Interviewer: The starting design is a nanobody against a YtkA-like domain-containing protein from Bacillus thermotolerans, with residues numbered sequentially along each chain.

Target: MLEVEILVPEKISLNQETILKVQVTQGKEYVEDAKEVKFELWKENQKKNSELLLAEHQGNGIYSVNKTFDEKGTYHLQTHVTARSLHTMPTKKLVVGELPKEETQSSGEGS

Starting nanobody: QVQLQESGGGLVQAGGSLRLSCAASGNILSDNDDGWYRQAPGKEREFVAAITAGGYTFYADSVKGRFTISRDNAKNTVYLQMNSLKPEDTAVYYCASDSGRYWGQGTQVTVSS

Structure prediction before any mutation:
């Protein structure tokens, strides 16, 4: 059975590059030869306006793509993994909307 | 309560075409991912094609270029156009919606040599 683990934080900072990634396994084997791994991303209630991102294999069955979010809100990340006569589409909810205030300001503020 | 019903299966000679339809009893197809799967005797069920709510399509390698998935939201129906059919396409074909939450009963497709 093809298993996909979505390895992204549930809370994401606005206007910062985020790595969206999955690890694909079958049993104890990393699946490094998935025919196609794509991420479908949409804002809550806007699935018909989704964005499709092509992921690249990084080793050990990990496939990733970089994304910068420019609008706050609740998003859904659905991964489309086609391998070994299977297509699986697991989905994870993401929350985008708070900039790290102390980390985005280097002046005067203690950390 | 949502039900999915496939139709359009049958016996066809190799090289021929069939169009499968999947009608939903509820208005769920336009807002969800829908797909087709197939299972031949003695084999595991395998993915054939999918269409997302956003309109993106995905195909198994074995059918890419020969099969086309589409959706008509006004008719609440998903289609699978199957061209250039081969004996190895013989299987029961299942429609699925909402990422596999709903399944149809299946329709038999038999491709003779």
């Amino acid at each position: 059975m093809l298993e996909v683990e979505i390895l992204v934080p549930e809370k994401i900072s606005l206007n910062q590059e985020t790595i969206l990634k999955v690890q694909v396994t079958q049993g104890k084997e990393y699946v490094e030869d998935a025919k196609e791994v794509k991420f479908e991303l949409w804002k809550e209630n806007q699935k018909k306006n989704s964005e499709l991102l092509l992921a690249e294999h990084q080793g050990n069955g990990i496939y990733s793509v970089n994304k910068t979010f420019d609008e706050k809100g609740t998003y859904h990340l659905q991964t489309h993994v086609t391998a070994r006569s299977l297509h699986t589409m697991p989905t994870k909810k993401l929350v985008v909307g708070e900039l790290p205030k102390e980390e985005t300001q280097s002046s005067g503020e203690g950390s | 309560q949502v039900q999915l019903q496939e139709s359009g299966g049958g016996l066809v000679q190799a090289g021929g075409s069939l169009r499968l339809s999947c009608a939903a009893s509820g208005n769920i197809l336009s807002d969800n991912d829908d797909g087709w799967y197939r299972q031949a005797p003695g084999k595991e069920r395998e993915f054939v094609a999918a269409i997302t709510a956003g309109g993106y399509t995905f195909y198994a390698d074995s059918v890419k270029g020969r099969f086309t998935i589409s959706r008509d939201n006004a008719k609440n129906t998903v289609y699978l156009q199957m061209n250039s059919l081969k004996p190895e396409d013989t299987a029961v074909y299942y429609c699925a919606s909402d990422s596999g939450r709903y399944w149809g009963q299946g329709t038999q497709v038999t491709v003779s040599s």

How does it sit?

Designer: All structures and outcomes here are computed predictions, not measurements. The nanobody lies across the target's strands and nearby loops. In CDR2, its Thr52 hydrogen-bonds to target Glu40, while Tyr56 and Phe58 cover neighboring strand residues. In CDR1, its Asp31 and Asp33 form salt bridges with target Lys48 and Lys47, respectively. Framework Phe47 rests against target His87.

Interviewer: The first trial changes isoleucine 28 to threonine, alanine 53 to proline and serine 99 to alanine. What happens?

Designer: Binder Ile28 has no lasting contact, Ala53 leans on target Lys47, and Ser99, in CDR3, grazes target Gln78. The variant ranks higher and becomes the incumbent, the design to beat. Pro53 keeps the lysine contact, Ala99 brushes target Met89, and binder Phe47 reaches target Thr82. Proline may stiffen CDR2, but no mutation can be credited individually.

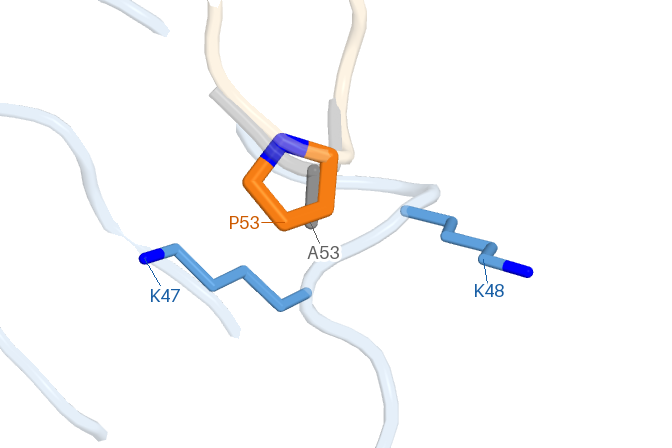
Alanine 53 to proline beside target Lys47 and Lys48, with the old side chain gray, the new one orange and target residues blue. Here and below, any dashes link polar atoms that lie close in one sampled model; a bond that most other predictions lack is treated as absent in the text.

Interviewer: What about serine 30 to glutamate, threonine 52 to histidine and phenylalanine 58 to histidine?

Designer: Binder Ser30 skims target Lys48, Thr52 bonds to target Glu40, and Phe58 lies against target Lys38, Leu52, His80 and His87. Predicted binding is sharply reduced, and no reliable pose emerges. Crowding at 52 or a more polar ring at 58 could be responsible.

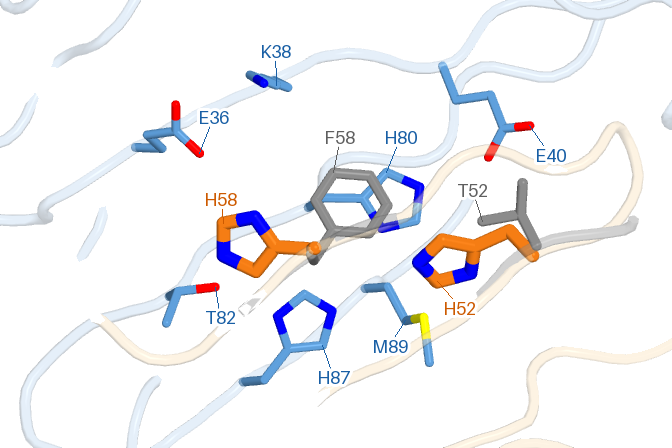
Histidines replacing binder Thr52 and Phe58, near target Glu40, His80 and His87.

Interviewer: And tyrosine 56 to glutamine, with alanine 99 to serine?

Designer: Binder Tyr56 spreads over target Glu40, Ser50, Glu51 and Leu52 and hydrogen-bonds to the Ser50 backbone, while Ala99 just reaches target Met89. The pair is predicted to destabilize the complex greatly, leaving its arrangement uncertain. Glutamine probably cannot replace the ring's broad surface, though the serine may contribute.

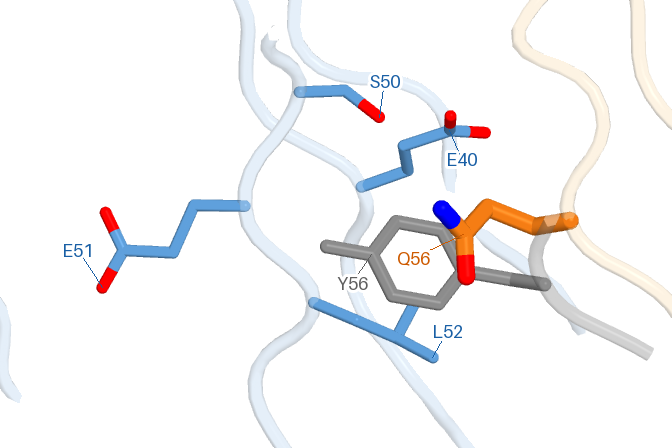
Tyrosine 56 to glutamine beside target Glu40, Ser50, Glu51 and Leu52.

Interviewer: How do proline 53 to isoleucine and arginine 101 to tyrosine fare?

Designer: Binder Pro53 touches target Lys47, and Arg101 in CDR3 has no regular partner. This variant ranks far lower, without a convincing placement. Losing proline's backbone constraint might matter, but the contacts don't settle it.

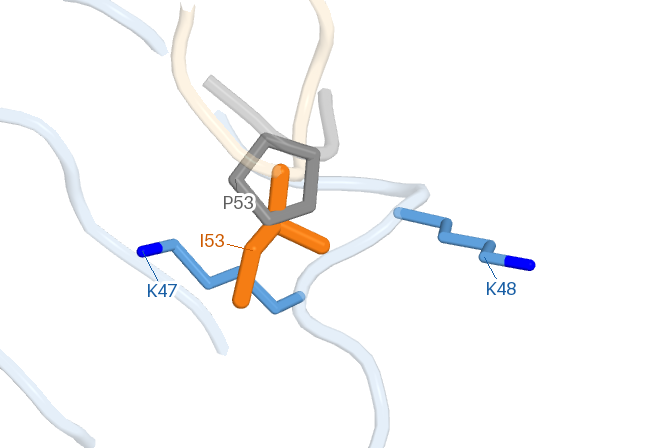
Proline 53 to isoleucine near target Lys47 and Lys48.

Interviewer: Next come threonine 52 to tryptophan and glycine 54 to glutamate.

Designer: Binder Thr52 bonds to target Glu40, and Gly54 lightly touches target Glu40, Lys47, Lys48 and Ser50. The mutations are predicted to weaken binding severely, and the pose becomes unreliable. Both add bulk where CDR2 approaches closely, and the new acid may repel that glutamate.

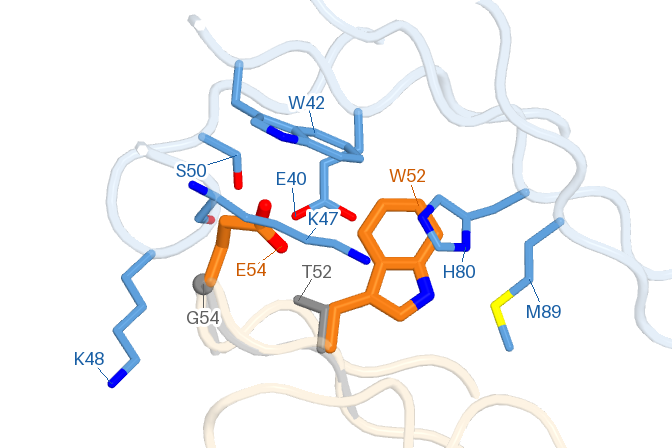
Tryptophan and glutamate replacing binder Thr52 and Gly54, near target Glu40, Trp42 and Lys47.

Interviewer: What of aspartate 33 to tryptophan with glycine 54 to leucine?

Designer: Binder Asp33 pairs with target Lys47, bonds to Gln78 and touches Met89, though it lies near the like-charged Glu40. Gly54 makes only glancing contacts. The result ranks much lower, with no trustworthy docking. These large hydrophobic side chains may not fit such close, largely polar surroundings.

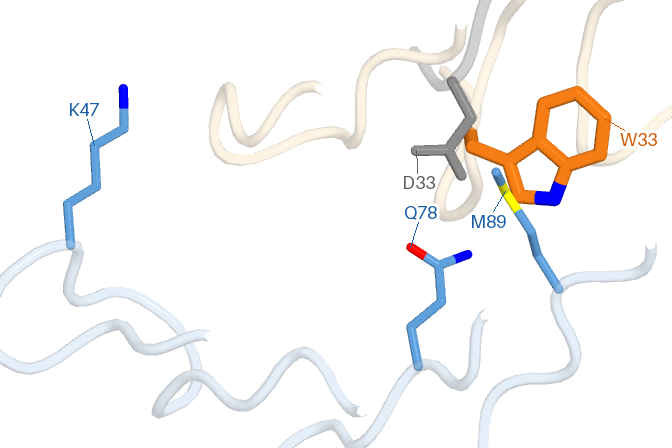
Aspartate 33 to tryptophan among target Lys47, Gln78 and Met89.

Interviewer: Suppose the only mutation is threonine 52 to glutamate.

Designer: The binder's threonine hydrogen-bonds to target Glu40 and sits against it. Predicted binding is greatly reduced, and the nanobody finds no dependable position. The likely cause is swapping a hydroxyl donor for a longer, negative side chain facing another acid.

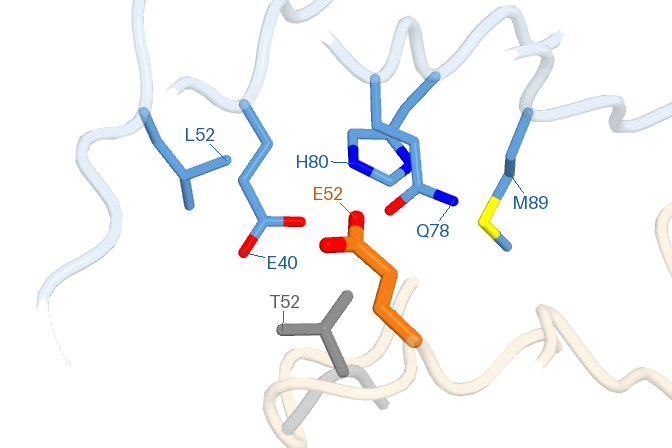
Threonine 52 to glutamate near target Glu40, Gln78 and His80.

Interviewer: And phenylalanine 58 to leucine alone?

Designer: That binder ring contacts target Lys38, Leu52, His80 and His87. Leucine is predicted to destabilize the complex substantially, leaving the pose unresolved. Being hydrophobic is apparently insufficient here, and a flat aromatic face probably suits the histidines better.

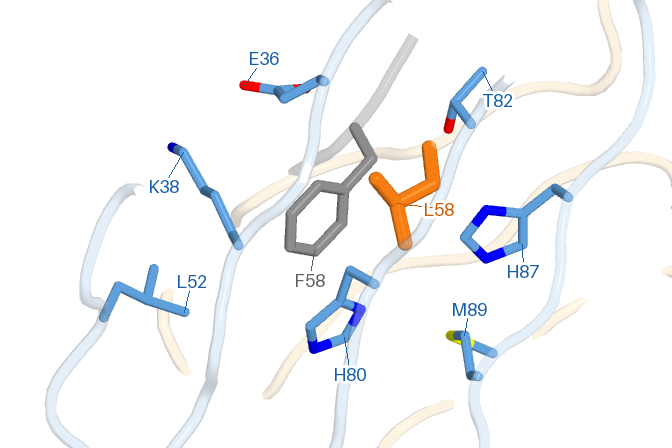
Phenylalanine 58 to leucine among target Lys38, Leu52, His80 and His87.

Interviewer: What follows from threonine 52 to serine and glycine 100 to asparagine?

Designer: Binder Thr52 holds target Glu40, while Gly100 in CDR3 makes no persistent contact. The pair is predicted to strengthen binding greatly and becomes the incumbent. Ser52 keeps the hydrogen bond with less bulk. Binder Asn100 and framework Tyr37 both bond to the backbone of target His87, and binder Asp31 gains a backbone hydrogen bond with target Lys47. Salt bridges from binder Asp33 to target Lys47 and binder Lys64 to target Glu36 disappear. The new hydrogen bonds plausibly outweigh them, though the two mutations aren't separated.

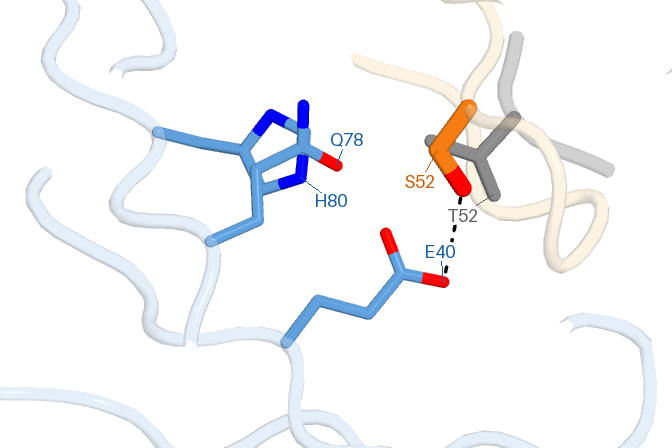
Threonine 52 to serine beside target Glu40, Gln78 and His80.

Interviewer: How about proline 53 to arginine and phenylalanine 58 to aspartate?

Designer: Binder Pro53 adjoins target Lys47, and Phe58 covers the patch around target His80 and His87. The combination ranks far lower and has no credible pose. Aspartate removes the aromatic surface, while arginine brings positive charge toward a lysine, so either could hurt.

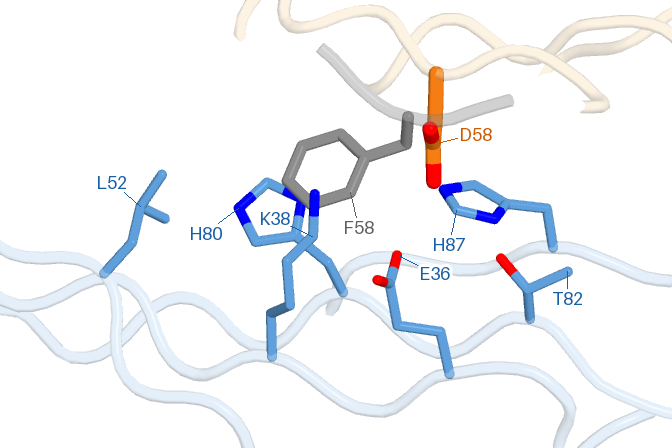
Phenylalanine 58 to aspartate near target Leu52, His80 and His87.

Interviewer: What does asparagine 100 to glutamine do?

Designer: Binder Asn100 hydrogen-bonds to the target's His87 backbone. With glutamine, predicted binding is markedly reduced. It only grazes His87, binder Tyr37 loses its bond there too, and binder Ala99 comes away from target Met89, although binder Asp61 gains contact with target Lys35. The amide is the same, so one extra methylene probably spoils the geometry.

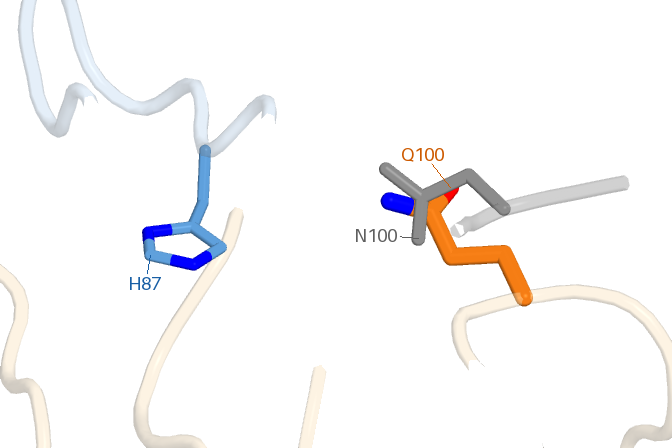
Asparagine 100 to glutamine beside target His87.

Interviewer: Now take alanine 50 to leucine and glycine 54 to serine.

Designer: In the binder's CDR2, Ala50 skims target His87, and Gly54 brushes target Glu40 and the stretch around Lys47. Predicted binding is essentially unchanged, so the incumbent stays. Binder Leu50 fits against target His87 and Met89, and Ser54 hydrogen-bonds along the target backbone from Lys47 to Ser50. However, binder Tyr37 and Asn100 lose their bonds to His87. The gains and losses seem to cancel.

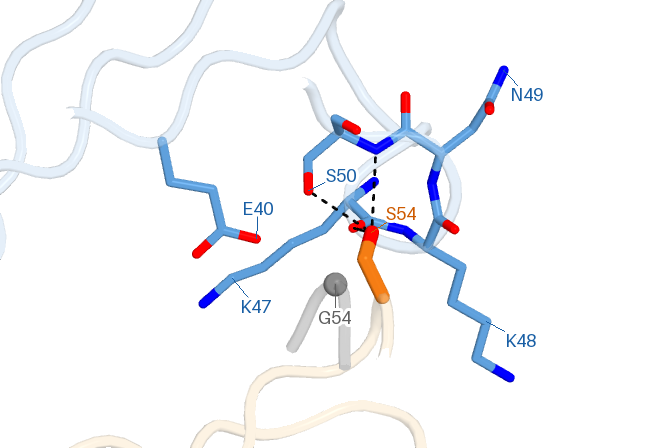
Glycine 54 to serine beside target Glu40 and Lys47 through Ser50.

Interviewer: What if aspartate 33 to serine, glycine 54 to serine and alanine 99 to serine come together?

Designer: Binder Asp33 bonds to target Gln78, both it and Ala99 touch target Met89, and Gly54 lies lightly near target Ser50. This trio ranks much lower. Yet Ser33 keeps the aspartate's contacts, Ser54 bonds to target Glu40 and Ser50, and Ser99 bonds to Gln78 and the Met89 backbone. Binder Tyr56 does lose its packing against target Ser50, but the contacts hardly explain so large a drop.

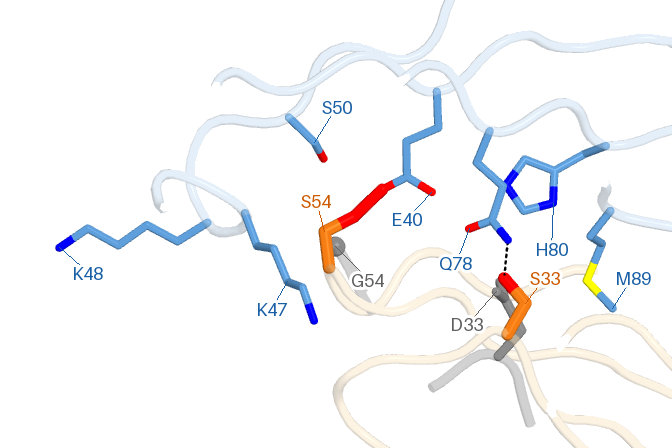
Serines replacing binder Asp33 and Gly54, near target Glu40, Ser50, Gln78 and Met89.

Interviewer: And tyrosine 56 to glutamate by itself?

Designer: The binder's tyrosine spans target Glu40 and Ser50 through Leu52. Replacing it is predicted to weaken binding drastically, with no clear pose remaining. Glutamate gives up the ring and puts negative charge near target Glu40 and Glu51, both likely penalties.

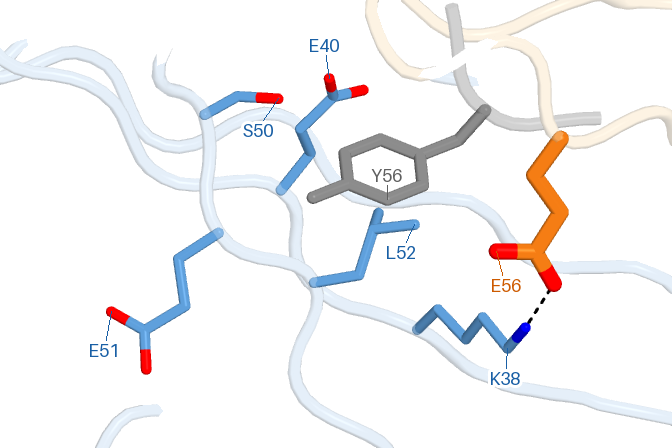
Tyrosine 56 to glutamate beside target Glu40, Ser50, Glu51 and Leu52.

Interviewer: Consider serine 30 to leucine, tyrosine 56 to arginine and phenylalanine 58 to tyrosine.

Designer: Binder Ser30 grazes target Lys48, while Tyr56 and Phe58 lie on either side of target Leu52. The variant ranks far lower, and the nanobody shifts. Leu30 finds no stable partner, Arg56 forms a salt bridge with target Glu40 and reaches Trp42, and Tyr58 bonds to target Glu36 while still touching the histidines. Binder Asp31 and Asp33 lose their hydrogen bonds to target Lys47 and Gln78. The new contacts apparently cannot make up for the original fit.

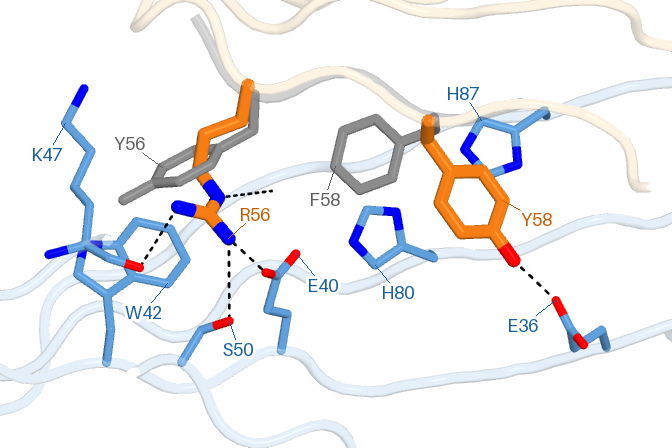
Arginine and tyrosine replacing binder Tyr56 and Phe58 near target Glu36, Glu40 and Trp42, with the old binder laid onto the new pose.

Interviewer: What about serine 52 to glycine with phenylalanine 58 to leucine?

Designer: Binder Ser52 bonds to target Glu40, and Phe58 meets target His80 and His87. Together the mutations are predicted to destabilize the complex heavily, and placement is uncertain. Glycine removes the hydroxyl, but leucine alone already caused a large drop, so glycine's share is unknown.

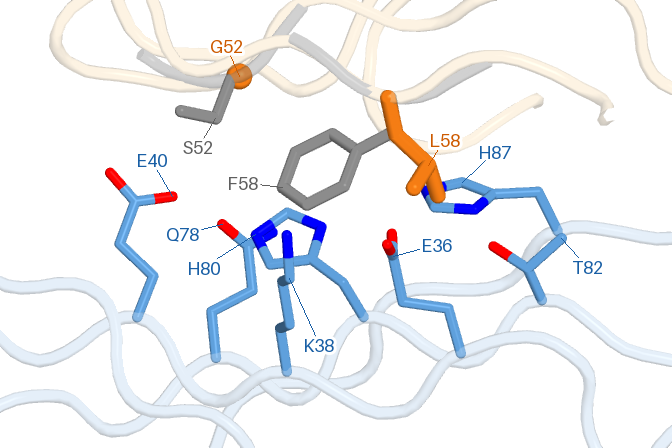
Glycine and leucine replacing binder Ser52 and Phe58, near target Glu40, His80 and His87.

Interviewer: How does aspartate 33 to serine do alone?

Designer: Binder Asp33 bonds to target Gln78 and touches Met89. Predicted binding is improved, making this the incumbent. Serine preserves both contacts, while binder Asn32 gains a bond to Gln78, Asp31 settles against target Lys47, and Pro53 reaches target Trp42. With the aspartate's salt bridge already gone, a smaller, neutral residue may fit better near target Glu40. This suggests that the three-serine variant suffered from position 54, position 99 or the combination.

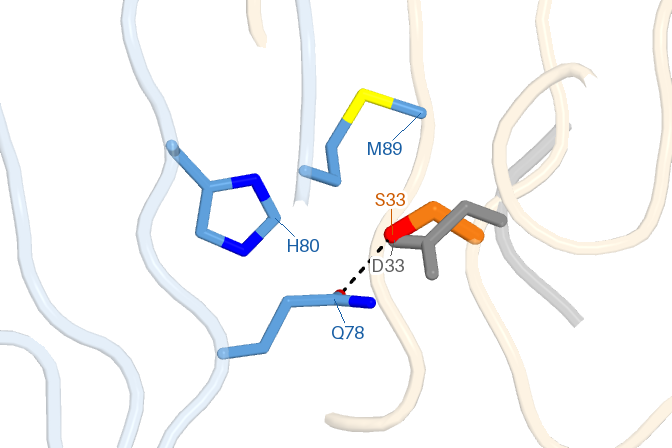
Aspartate 33 to serine beside target Gln78, His80 and Met89.

Interviewer: Then serine 33 to aspartate, aspartate 34 to asparagine and proline 53 to alanine?

Designer: Binder Ser33 contacts target Gln78 and Met89, Asp34 has no consistent partner, and Pro53 nestles against target Trp42, Lys47 and Gln78. The set is predicted to weaken binding considerably. Asp33 retains only Met89, Ala53 only Lys47, and Asn34 stays unengaged. Binder Asn32 also loses its bond to Gln78. Both reversions plausibly loosen this region, though an effect of Asn34 can't be excluded.

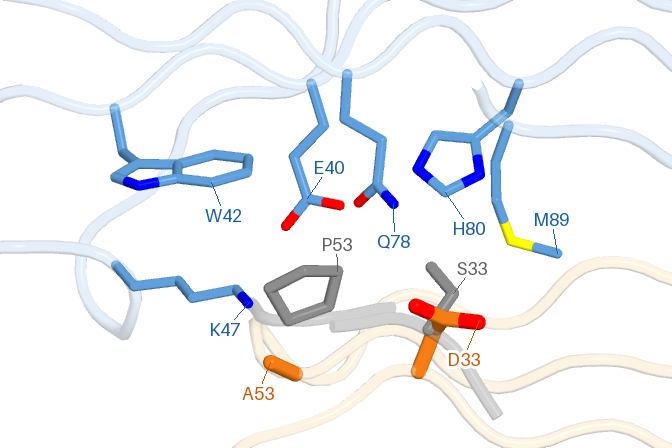
Aspartate and alanine replacing binder Ser33 and Pro53, near target Trp42, Lys47, Gln78 and Met89.

Interviewer: And proline 53 to arginine with phenylalanine 58 to threonine?

Designer: Binder Pro53 meets target Trp42, Lys47 and Gln78, and Phe58 meets target Leu52, His80 and His87. This design ranks much lower. Arg53 keeps only Trp42, Thr58 only His87, and binder Tyr56 slips off target Glu51. Lost packing along CDR2 is the likely reason.

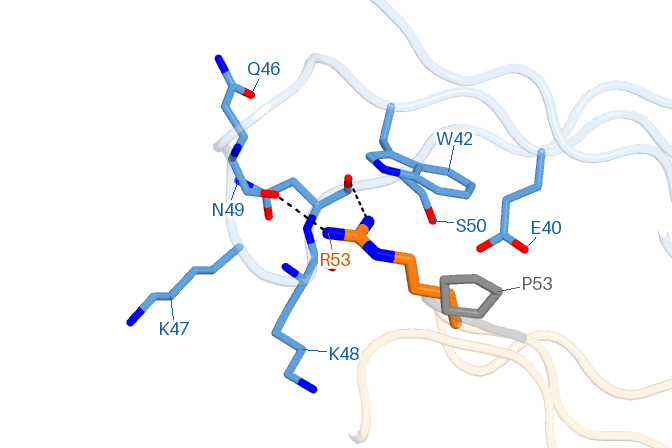
Proline 53 to arginine near target Glu40, Trp42 and Lys47.

Interviewer: Which design is best overall?

Designer: The incumbent produced by aspartate 33 to serine alone. It also carries Thr28, Ser52, Pro53, Ala99 and Asn100, ranks far higher than the start, and has a confidently predicted interface. Whether it really binds is unknown.

Its sequence: QVQLQESGGGLVQAGGSLRLSCAASGNTLSDNSDGWYRQAPGKEREFVAAISPGGYTFYADSVKGRFTISRDNAKNTVYLQMNSLKPEDTAVYYCASDANRYWGQGTQVTVSS

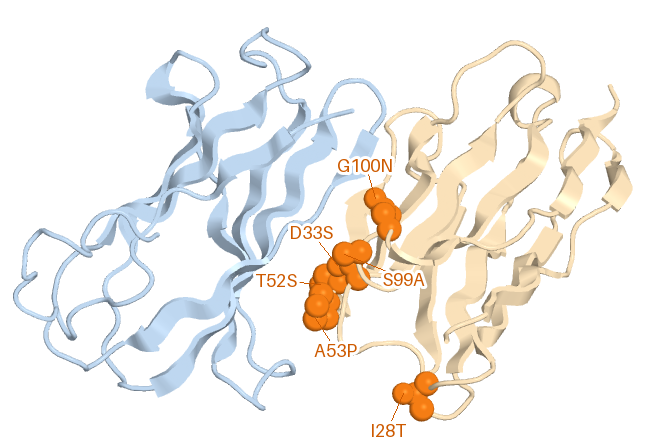
The whole final complex, with the target pale blue, the binder pale orange and side chains that differ from the start as orange spheres.

Interviewer: So what does this target want from a binder?

Designer: The predictions favor aromatic rings in CDR2, with tyrosine at 56 over target Glu40 and Ser50 through Leu52, and phenylalanine at 58 against target Leu52, His80 and His87. They favor small hydroxyl side chains at 52 and 33, bonding to target Glu40 and Gln78 respectively, and asparagine at 100, joining binder Tyr37 at the target's His87 backbone.

Around these, the best design has Pro53 against target Trp42, a compact Gly54, Ala99 beside target Met89, and framework Phe47 against target Thr82, Leu86 and His87. Its Asp31 and Asp61 pair with target Lys47 and Lys35.

The predictions disfavor acids facing target Glu40, losing either aromatic ring and lengthening the side chain at 100. Variants with bulky residues at 33 or 52 through 54 also rank far lower, though mostly alongside other mutations. Extra contacts bring no predicted gain in these trials when they displace the bonds to the target's His87 backbone.